The target is a four-helix bundle protein. Its binding site is mostly helical, mixing hydrophobic and charged side chains, with a few loop residues contributing. The binder is a nanobody, numbered sequentially along its chain rather than by an antibody scheme.

Target sequence: MKILDMKFKFEDLIIWQKAMDIGEDMNTLSRSFPKRELYNLSSQLRRASDSIALNISEGSILQSGAEYRKFLGYAIRSNAEVVTCLHKSKRRNYISEDDFLKYYKNCFDLMNMTIAFRNRIKI

Starting nanobody: QVQLQESGGGLVQAGGSLRLSCAASGSTSGIFEMGWYRQAPGKQRELVAHSLFGGFPEYADSVKGRFTISRDNAKNTVYLQMNSLKPEDTAVYYCNALQFRSASEIYDYWGQGTQVTVSS

Structure prediction before any mutation:
């Protein structure tokens, strides 16, 4: 009820919270990749995974349903990019099968939730 | 399970104001939308206002400029400020919440309703 209760509305949004978690997980995961990937796959994975939450928050602030839906679309595209980077990481033997399945599931679930949430926004 | 508790209904003269409250309790994690519907006798239940979390509120055309939905971030509570009330606003007002229960499941929850009666 005081300053401790102050927060942006998107901070209560479960899809934003899950996107933040994925961003931190991918930041940690990419640290283990070989040095040759630093400006390639590691960078691509971090950028794409951080973009999910950034697009959700940016869209949530806009006072337009059409713009909100557009930015949620950008978040969905970034989610797909993360999934592609996870597949590349597995093919290059940088991550275990167990890590791949865990993070793949997290991305899959977030994509479904983001699509469902987007469908609630009237144009 | 989510329980919704409405309050603030009653009898009011035309031109008056009321403020409805709806508090969500129980397993509230994953609620992403709360709002108000109303049903007058012999009519279908209709949207009055809803607040998508992190989004822009939506209002029925008949209440725009008179009603304001707001949310208390700390309490899982949504409010409906109803100003310039008219007899045609007379209805049972229902609180509604939507919750992600899983990635593939969204549940609707409804309150018991609160009567608003606007006399001329």
């Amino acid at each position: 009820m005081k300053i401790l209760d102050m927060k942006f509305k998107f901070e209560d949004l479960i899809i934003w919270q899950k996107a933040m978690d994925i961003g931190e997980d991918m930041n940690t995961l990419s640290r283990s990749f070989p040095k040759r990937e630093l400006y390639n796959l590691s960078s691509q994975l971090r950028r794409a995974s951080d973009s999910i939450a950034l697009n959700i928050s940016e869209g949530s602030i806009l006072q337009s349903g059409a713009e909100y839906r557009k930015f949620l679309g950008y978040a969905i595209r970034s989610n797909a990019e993360v999934v592609t980077c996870l597949h590349k990481s597995k093919r290059r033997n940088y991550i275990s099968e167990d890590d791949f399945l865990k993070y793949y599931k997290n991305c899959f679930d977030l994509m479904n939730m983001t699509i469902a949430f987007r469908n609630r926004i009237k144009i | 399970q989510v329980q919704l508790q409405e309050s603030g209904g009653g009898l009011v003269q035309a031109g008056g104001s009321l403020r409805l409250s709806c508090a969500a309790s129980g397993s509230t994690s994953g609620i992403f939308e709360m709002g108000w519907y109303r049903q007058a006798p012999g009519k279908q239940r209709e949207l009055v206002a809803h607040s998508l979390f992190g989004g822009f509120p939506e209002y029925a055309d008949s209440v725009k400029g008179r009603f304001t939905i707001s949310r208390d971030n700390a309490k899982n509570t949504v409010y409906l400020q109803m100003n310039s009330l008219k007899p045609e606003d007379t209805a049972v007002y229902y609180c509604n919440a939507l919750q992600f229960r899983s990635a593939s499941e969204i549940y609707d929850y409804w309150g018991q309703g609160t009567q608003v009666t606007v006399s001329s």

Every structure and binding effect here is computed, not measured. Each design mutates the working design, meaning the best so far, beginning with the starting nanobody.

## Design 1: F32P and G54S

How does the F32P, G54S variant bind compared with the working design? It is predicted to bind far more weakly. The binder's Phe32, in CDR1, packs against target Phe117 and Arg120, while the backbone of CDR2's Gly54 hydrogen-bonds to target Tyr68. The variant has no reliable pose. Both mutations restrict the backbone, and either could be responsible.

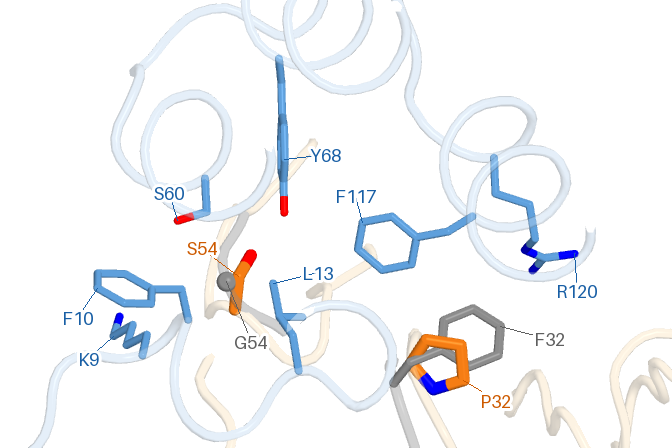
F32P and G54S near target Tyr68, Phe117 and Arg120, with old side chains gray, new ones orange and target residues blue. In every panel, a dashed line is a polar contact in that particular model; some don't hold up in repeat predictions, and the text doesn't count them.

## Design 2: L98P

Does L98P make a better binder? No, a much worse one is predicted. Leu98, in CDR3, rests against target Arg120, and with proline no convincing complex emerges. Proline probably sacrifices that packing and may distort the loop's base.

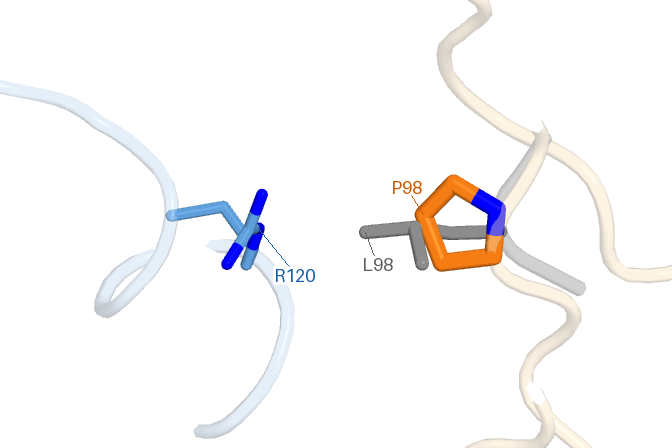
L98P laid onto the earlier pose, beside target Arg120.

## Design 3: P57T

Is P57T an upgrade? Yes, a predicted upgrade. Pro57, in CDR2, has no steady target contact, and threonine only grazes target Gln63. The neighboring binder residue Phe56, however, gains packing against target Gly65, Tyr68 and Ile121. Removing proline's constraint may let that ring settle in. P57T is carried forward.

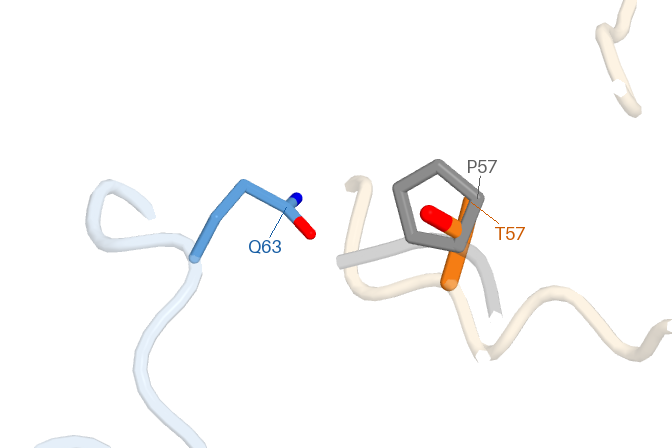
P57T beside target Gln63.

## Design 4: F56I and F100Y

How does the F56I, F100Y variant compare? Its modelled binding is far weaker. Phe56 holds its new contacts in the working design, and CDR3's Phe100 lies on target Ile14, Met113 and Ala116. The variant cannot be placed with confidence. Losing one ring could hurt, as could bringing a hydroxyl to a nonpolar patch, but the effects cannot be separated.

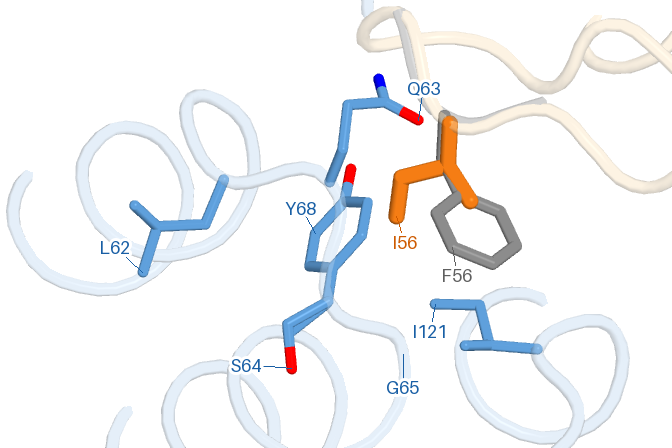
F56I laid onto the earlier pose, near target Gly65, Tyr68 and Ile121.

## Design 5: E33P

Does E33P improve the binder? No, it is predicted to be much worse. Glu33, in CDR1, forms a salt bridge with target Arg120. Proline cannot supply the negative charge, which may be why the pose becomes uncertain.

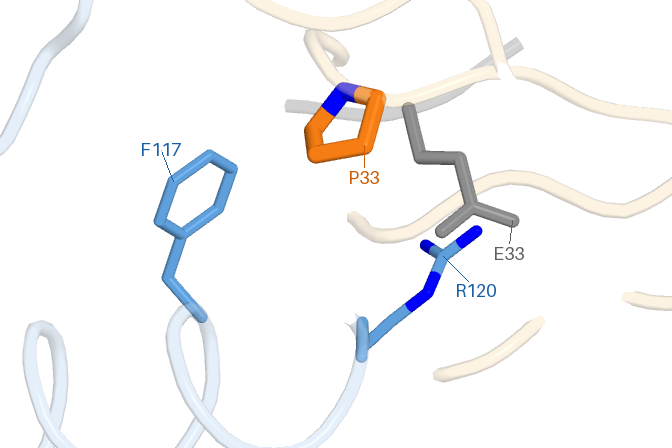
E33P near target Phe117 and Arg120.

## Design 6: A103G and S104H

Are A103G and S104H an upgrade? Yes, a computed upgrade. In CDR3, Ala103 packs on target Asp109 and Met113, which glycine merely brushes. Ser104 has no steady contact, whereas histidine packs against target Phe108, Asn112 and Met113 and hydrogen-bonds to Asp109. A polar ring suits this mixed surface, though neither mutation is tested alone. Both are kept.

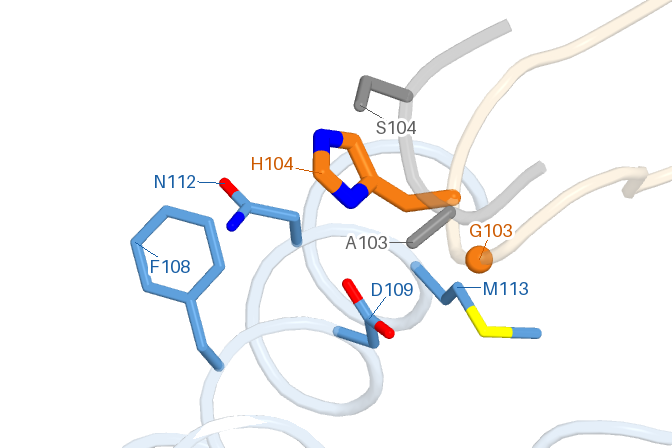
A103G and S104H beside target Phe108, Asp109, Asn112 and Met113.

## Design 7: F32L

How does the F32L variant bind? Far more weakly than the working design, by prediction. Phe32 packs on target Phe117, and leucine yields no dependable pose. Hydrophobicity alone seems insufficient, so the ring's size or flat face may matter.

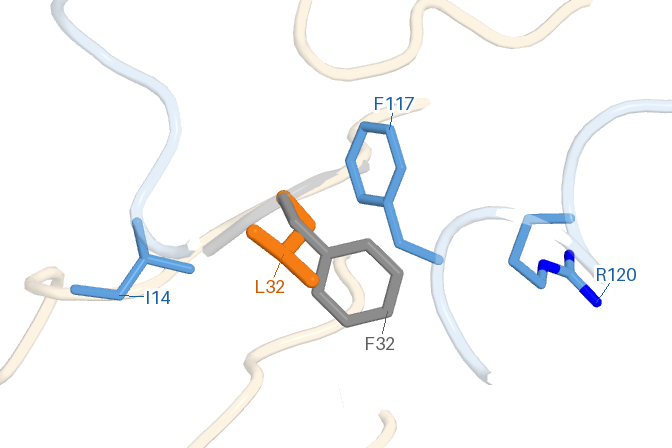
F32L laid onto the earlier pose, near target Ile14, Phe117 and Arg120.

## Design 8: F56S

Does F56S make a better binder? No, the expected result is far worse. Phe56 spans target Gly65, Tyr68 and Ile121, while the serine variant finds no clear placement. A small polar side chain probably cannot cover this largely nonpolar surface.

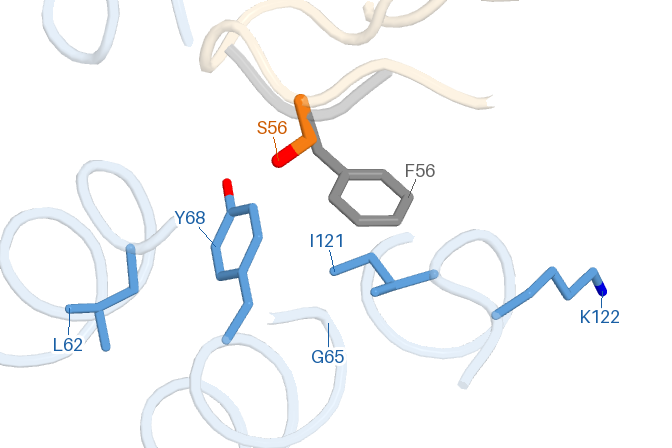
F56S laid onto the earlier pose, near target Gly65, Tyr68 and Ile121.

## Design 9: E33Y

Is E33Y an upgrade? No, a large predicted downgrade. Tyrosine packs against target Arg120, but the salt bridge is gone and the pose shifts. The binder's Phe32 gains target Ile14 and Met113, and its Leu47 reaches target Lys122. Meanwhile, binder Phe56 loses target Ile121, and binder Phe100 loses target Ile14 and Ala116. Together with E33P, this suggests that the charge pair anchors the binder.

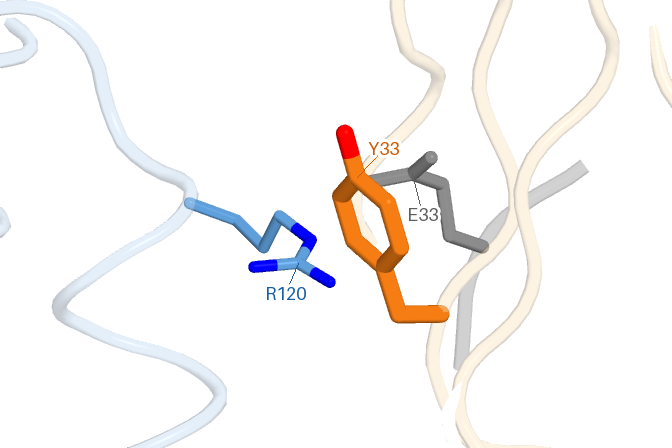
E33Y beside target Arg120.

## Design 10: I106Y

How does the I106Y variant compare? It is modelled to bind far more weakly. Ile106, in CDR3, only skims target Ala116, and tyrosine leaves the pose unresolved. So slight a contact does not explain the loss, although the ring might disturb the loop.

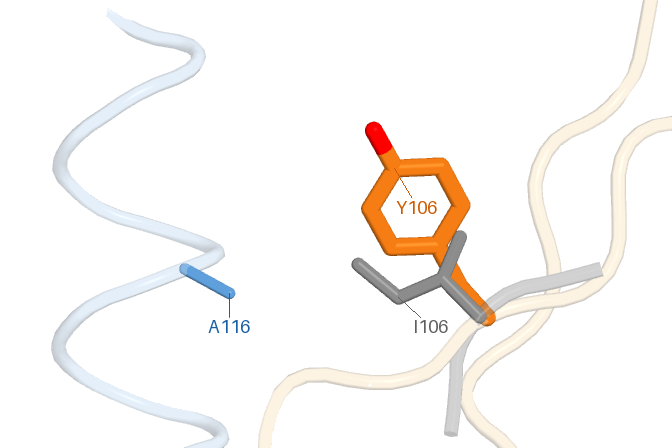
I106Y laid onto the earlier pose, beside target Ala116.

## Design 11: H50E

Does H50E improve the binder? No, it is computed to be much worse. His50, in CDR2, lightly touches target Arg120. Glutamate might seem a natural partner for arginine, yet no trustworthy complex forms. The contacts leave this unexplained, though a second acid could clash electrostatically with the binder's Glu33.

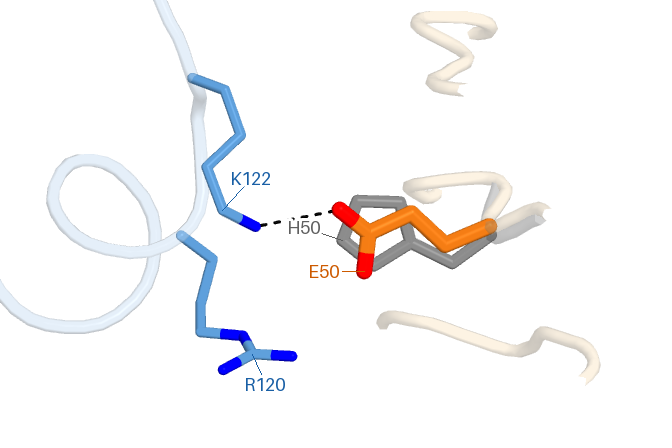
H50E near target Arg120 and Lys122.

## Design 12: F53L and F100L

Are F53L and F100L an upgrade? No, a steep predicted downgrade. CDR2's Phe53 packs on target Leu13, and Phe100 covers target Ile14, Met113 and Ala116. With two leucines, the binder's position is uncertain. Smaller side chains may underfill these patches, but neither mutation can be singled out.

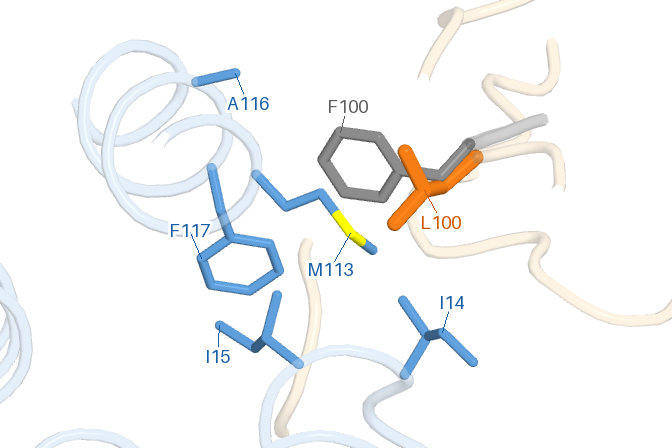
F100L laid onto the earlier pose, near target Ile14, Met113 and Ala116.

## Design 13: G55E

How does the G55E variant bind? About as well as the working design, by prediction. Gly55, in CDR2, grazes target Lys9 and Gln63. Glutamate packs against Lys9 without a salt bridge, apparently adding little. The working design keeps glycine.

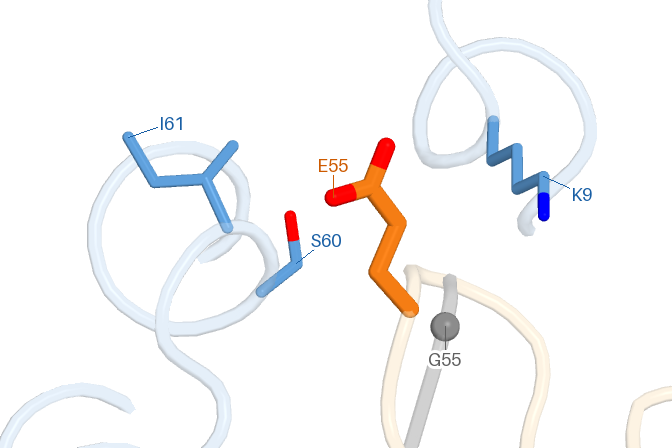
G55E near target Lys9, Ser60 and Ile61.

## Design 14: G103M

Does G103M make a better binder? No, a far worse one is expected. Gly103 sits lightly against target Asp109 and Met113, and methionine gives no credible pose. Since alanine and glycine both fit, there is probably room only for something small.

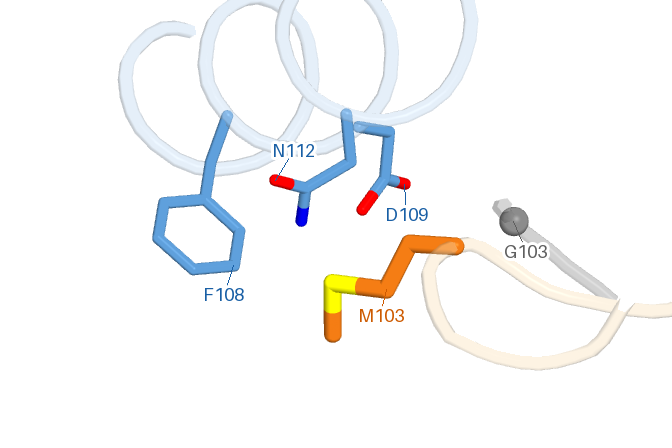
G103M near target Phe108, Asp109 and Asn112.

## Design 15: G30F

Is G30F an upgrade? No, a large computed downgrade. Gly30, in CDR1, makes glancing contact with target Ile14, and phenylalanine packs against it. That added contact does not account for the result. The loop may need glycine's flexibility.

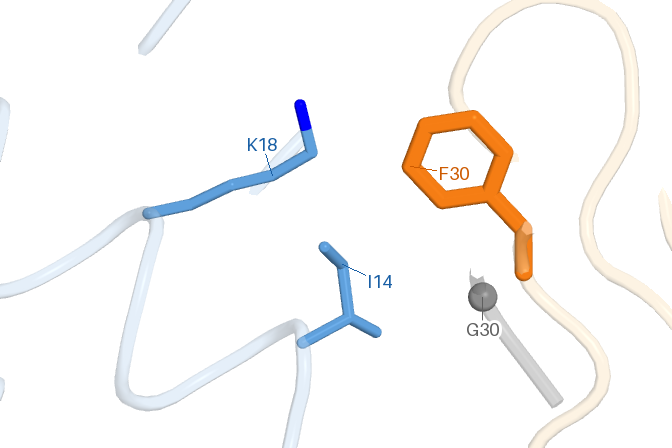
G30F near target Ile14 and Lys18.

## Design 16: F56Y

How does the F56Y variant compare? It is predicted to bind more tightly. Tyrosine gives up phenylalanine's packing on target Gly65, retains Tyr68 and Ile121, and adds a hydrogen bond to the backbone of target Lys122. The gain plausibly comes from keeping the ring while adding a polar tip. F56Y joins the working design.

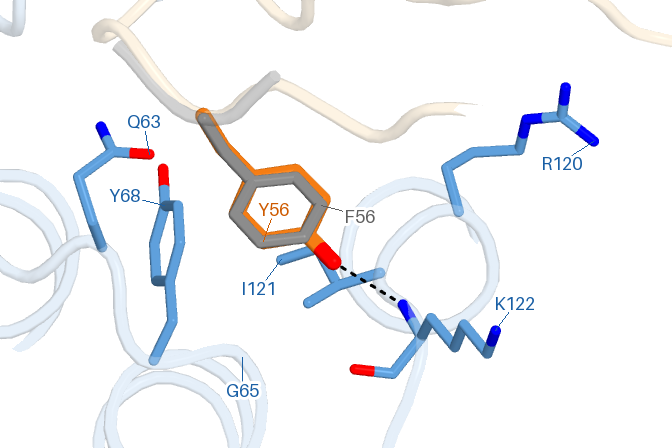
F56Y near target Gly65, Tyr68, Ile121 and Lys122.

## Design 17: Y56N

Does Y56N improve the binder? No, it is predicted to be far worse. Asparagine loses the Tyr68 packing and the hydrogen bond, and only brushes target Ile121 and Lys122. The binder's Leu98 also loses its packing on target Arg120. As with serine, polarity without a ring's reach seems inadequate.

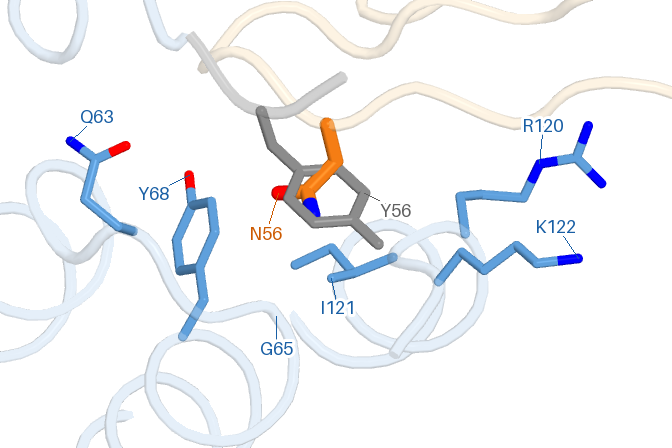
Y56N near target Tyr68, Arg120, Ile121 and Lys122.

## What this target wants

The best design is design 16, carrying F56Y, P57T, A103G and S104H. It is predicted to bind far better than the starting nanobody, with moderate confidence in its interface.

Final sequence: QVQLQESGGGLVQAGGSLRLSCAASGSTSGIFEMGWYRQAPGKQRELVAHSLFGGYTEYADSVKGRFTISRDNAKNTVYLQMNSLKPEDTAVYYCNALQFRSGHEIYDYWGQGTQVTVSS

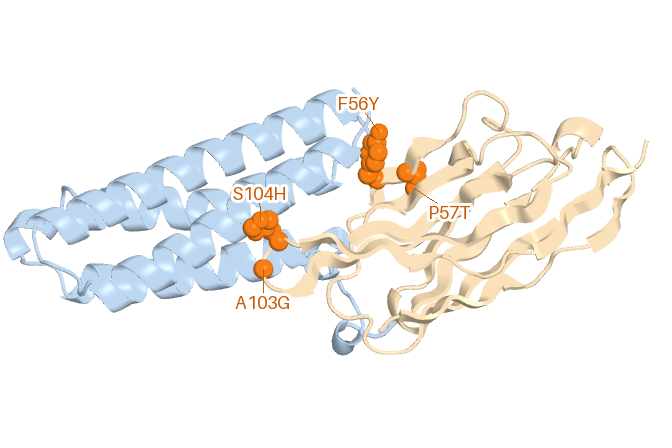
The final complex, with the target pale blue, the binder pale orange and side chains that differ from the start shown as orange spheres.

The predictions favor an acid at binder position 33 to pair with target Arg120, supported by Leu98 and Leu52. They favor aromatic rings around that anchor: Phe32 against target Phe117, and Tyr56 against target Tyr68 and Ile121, within hydrogen-bonding reach of the Lys122 backbone. Phe100 covers target Ile14, Met113 and Ala116, though it is only ever mutated alongside another residue.

They also favor threonine over proline at 57, and a small residue at 103 beside His104, which hydrogen-bonds to target Asp109. In the final model, binder Phe53 and Asn73 meet target Asp12, while binder Lys64 lies near target Lys122, a possible repulsion left untested.

The predictions argue against proline at 33 or 98, glutamate at 50, bulkier side chains at 30, 103 or 106, and giving up the rings at 32 and 56.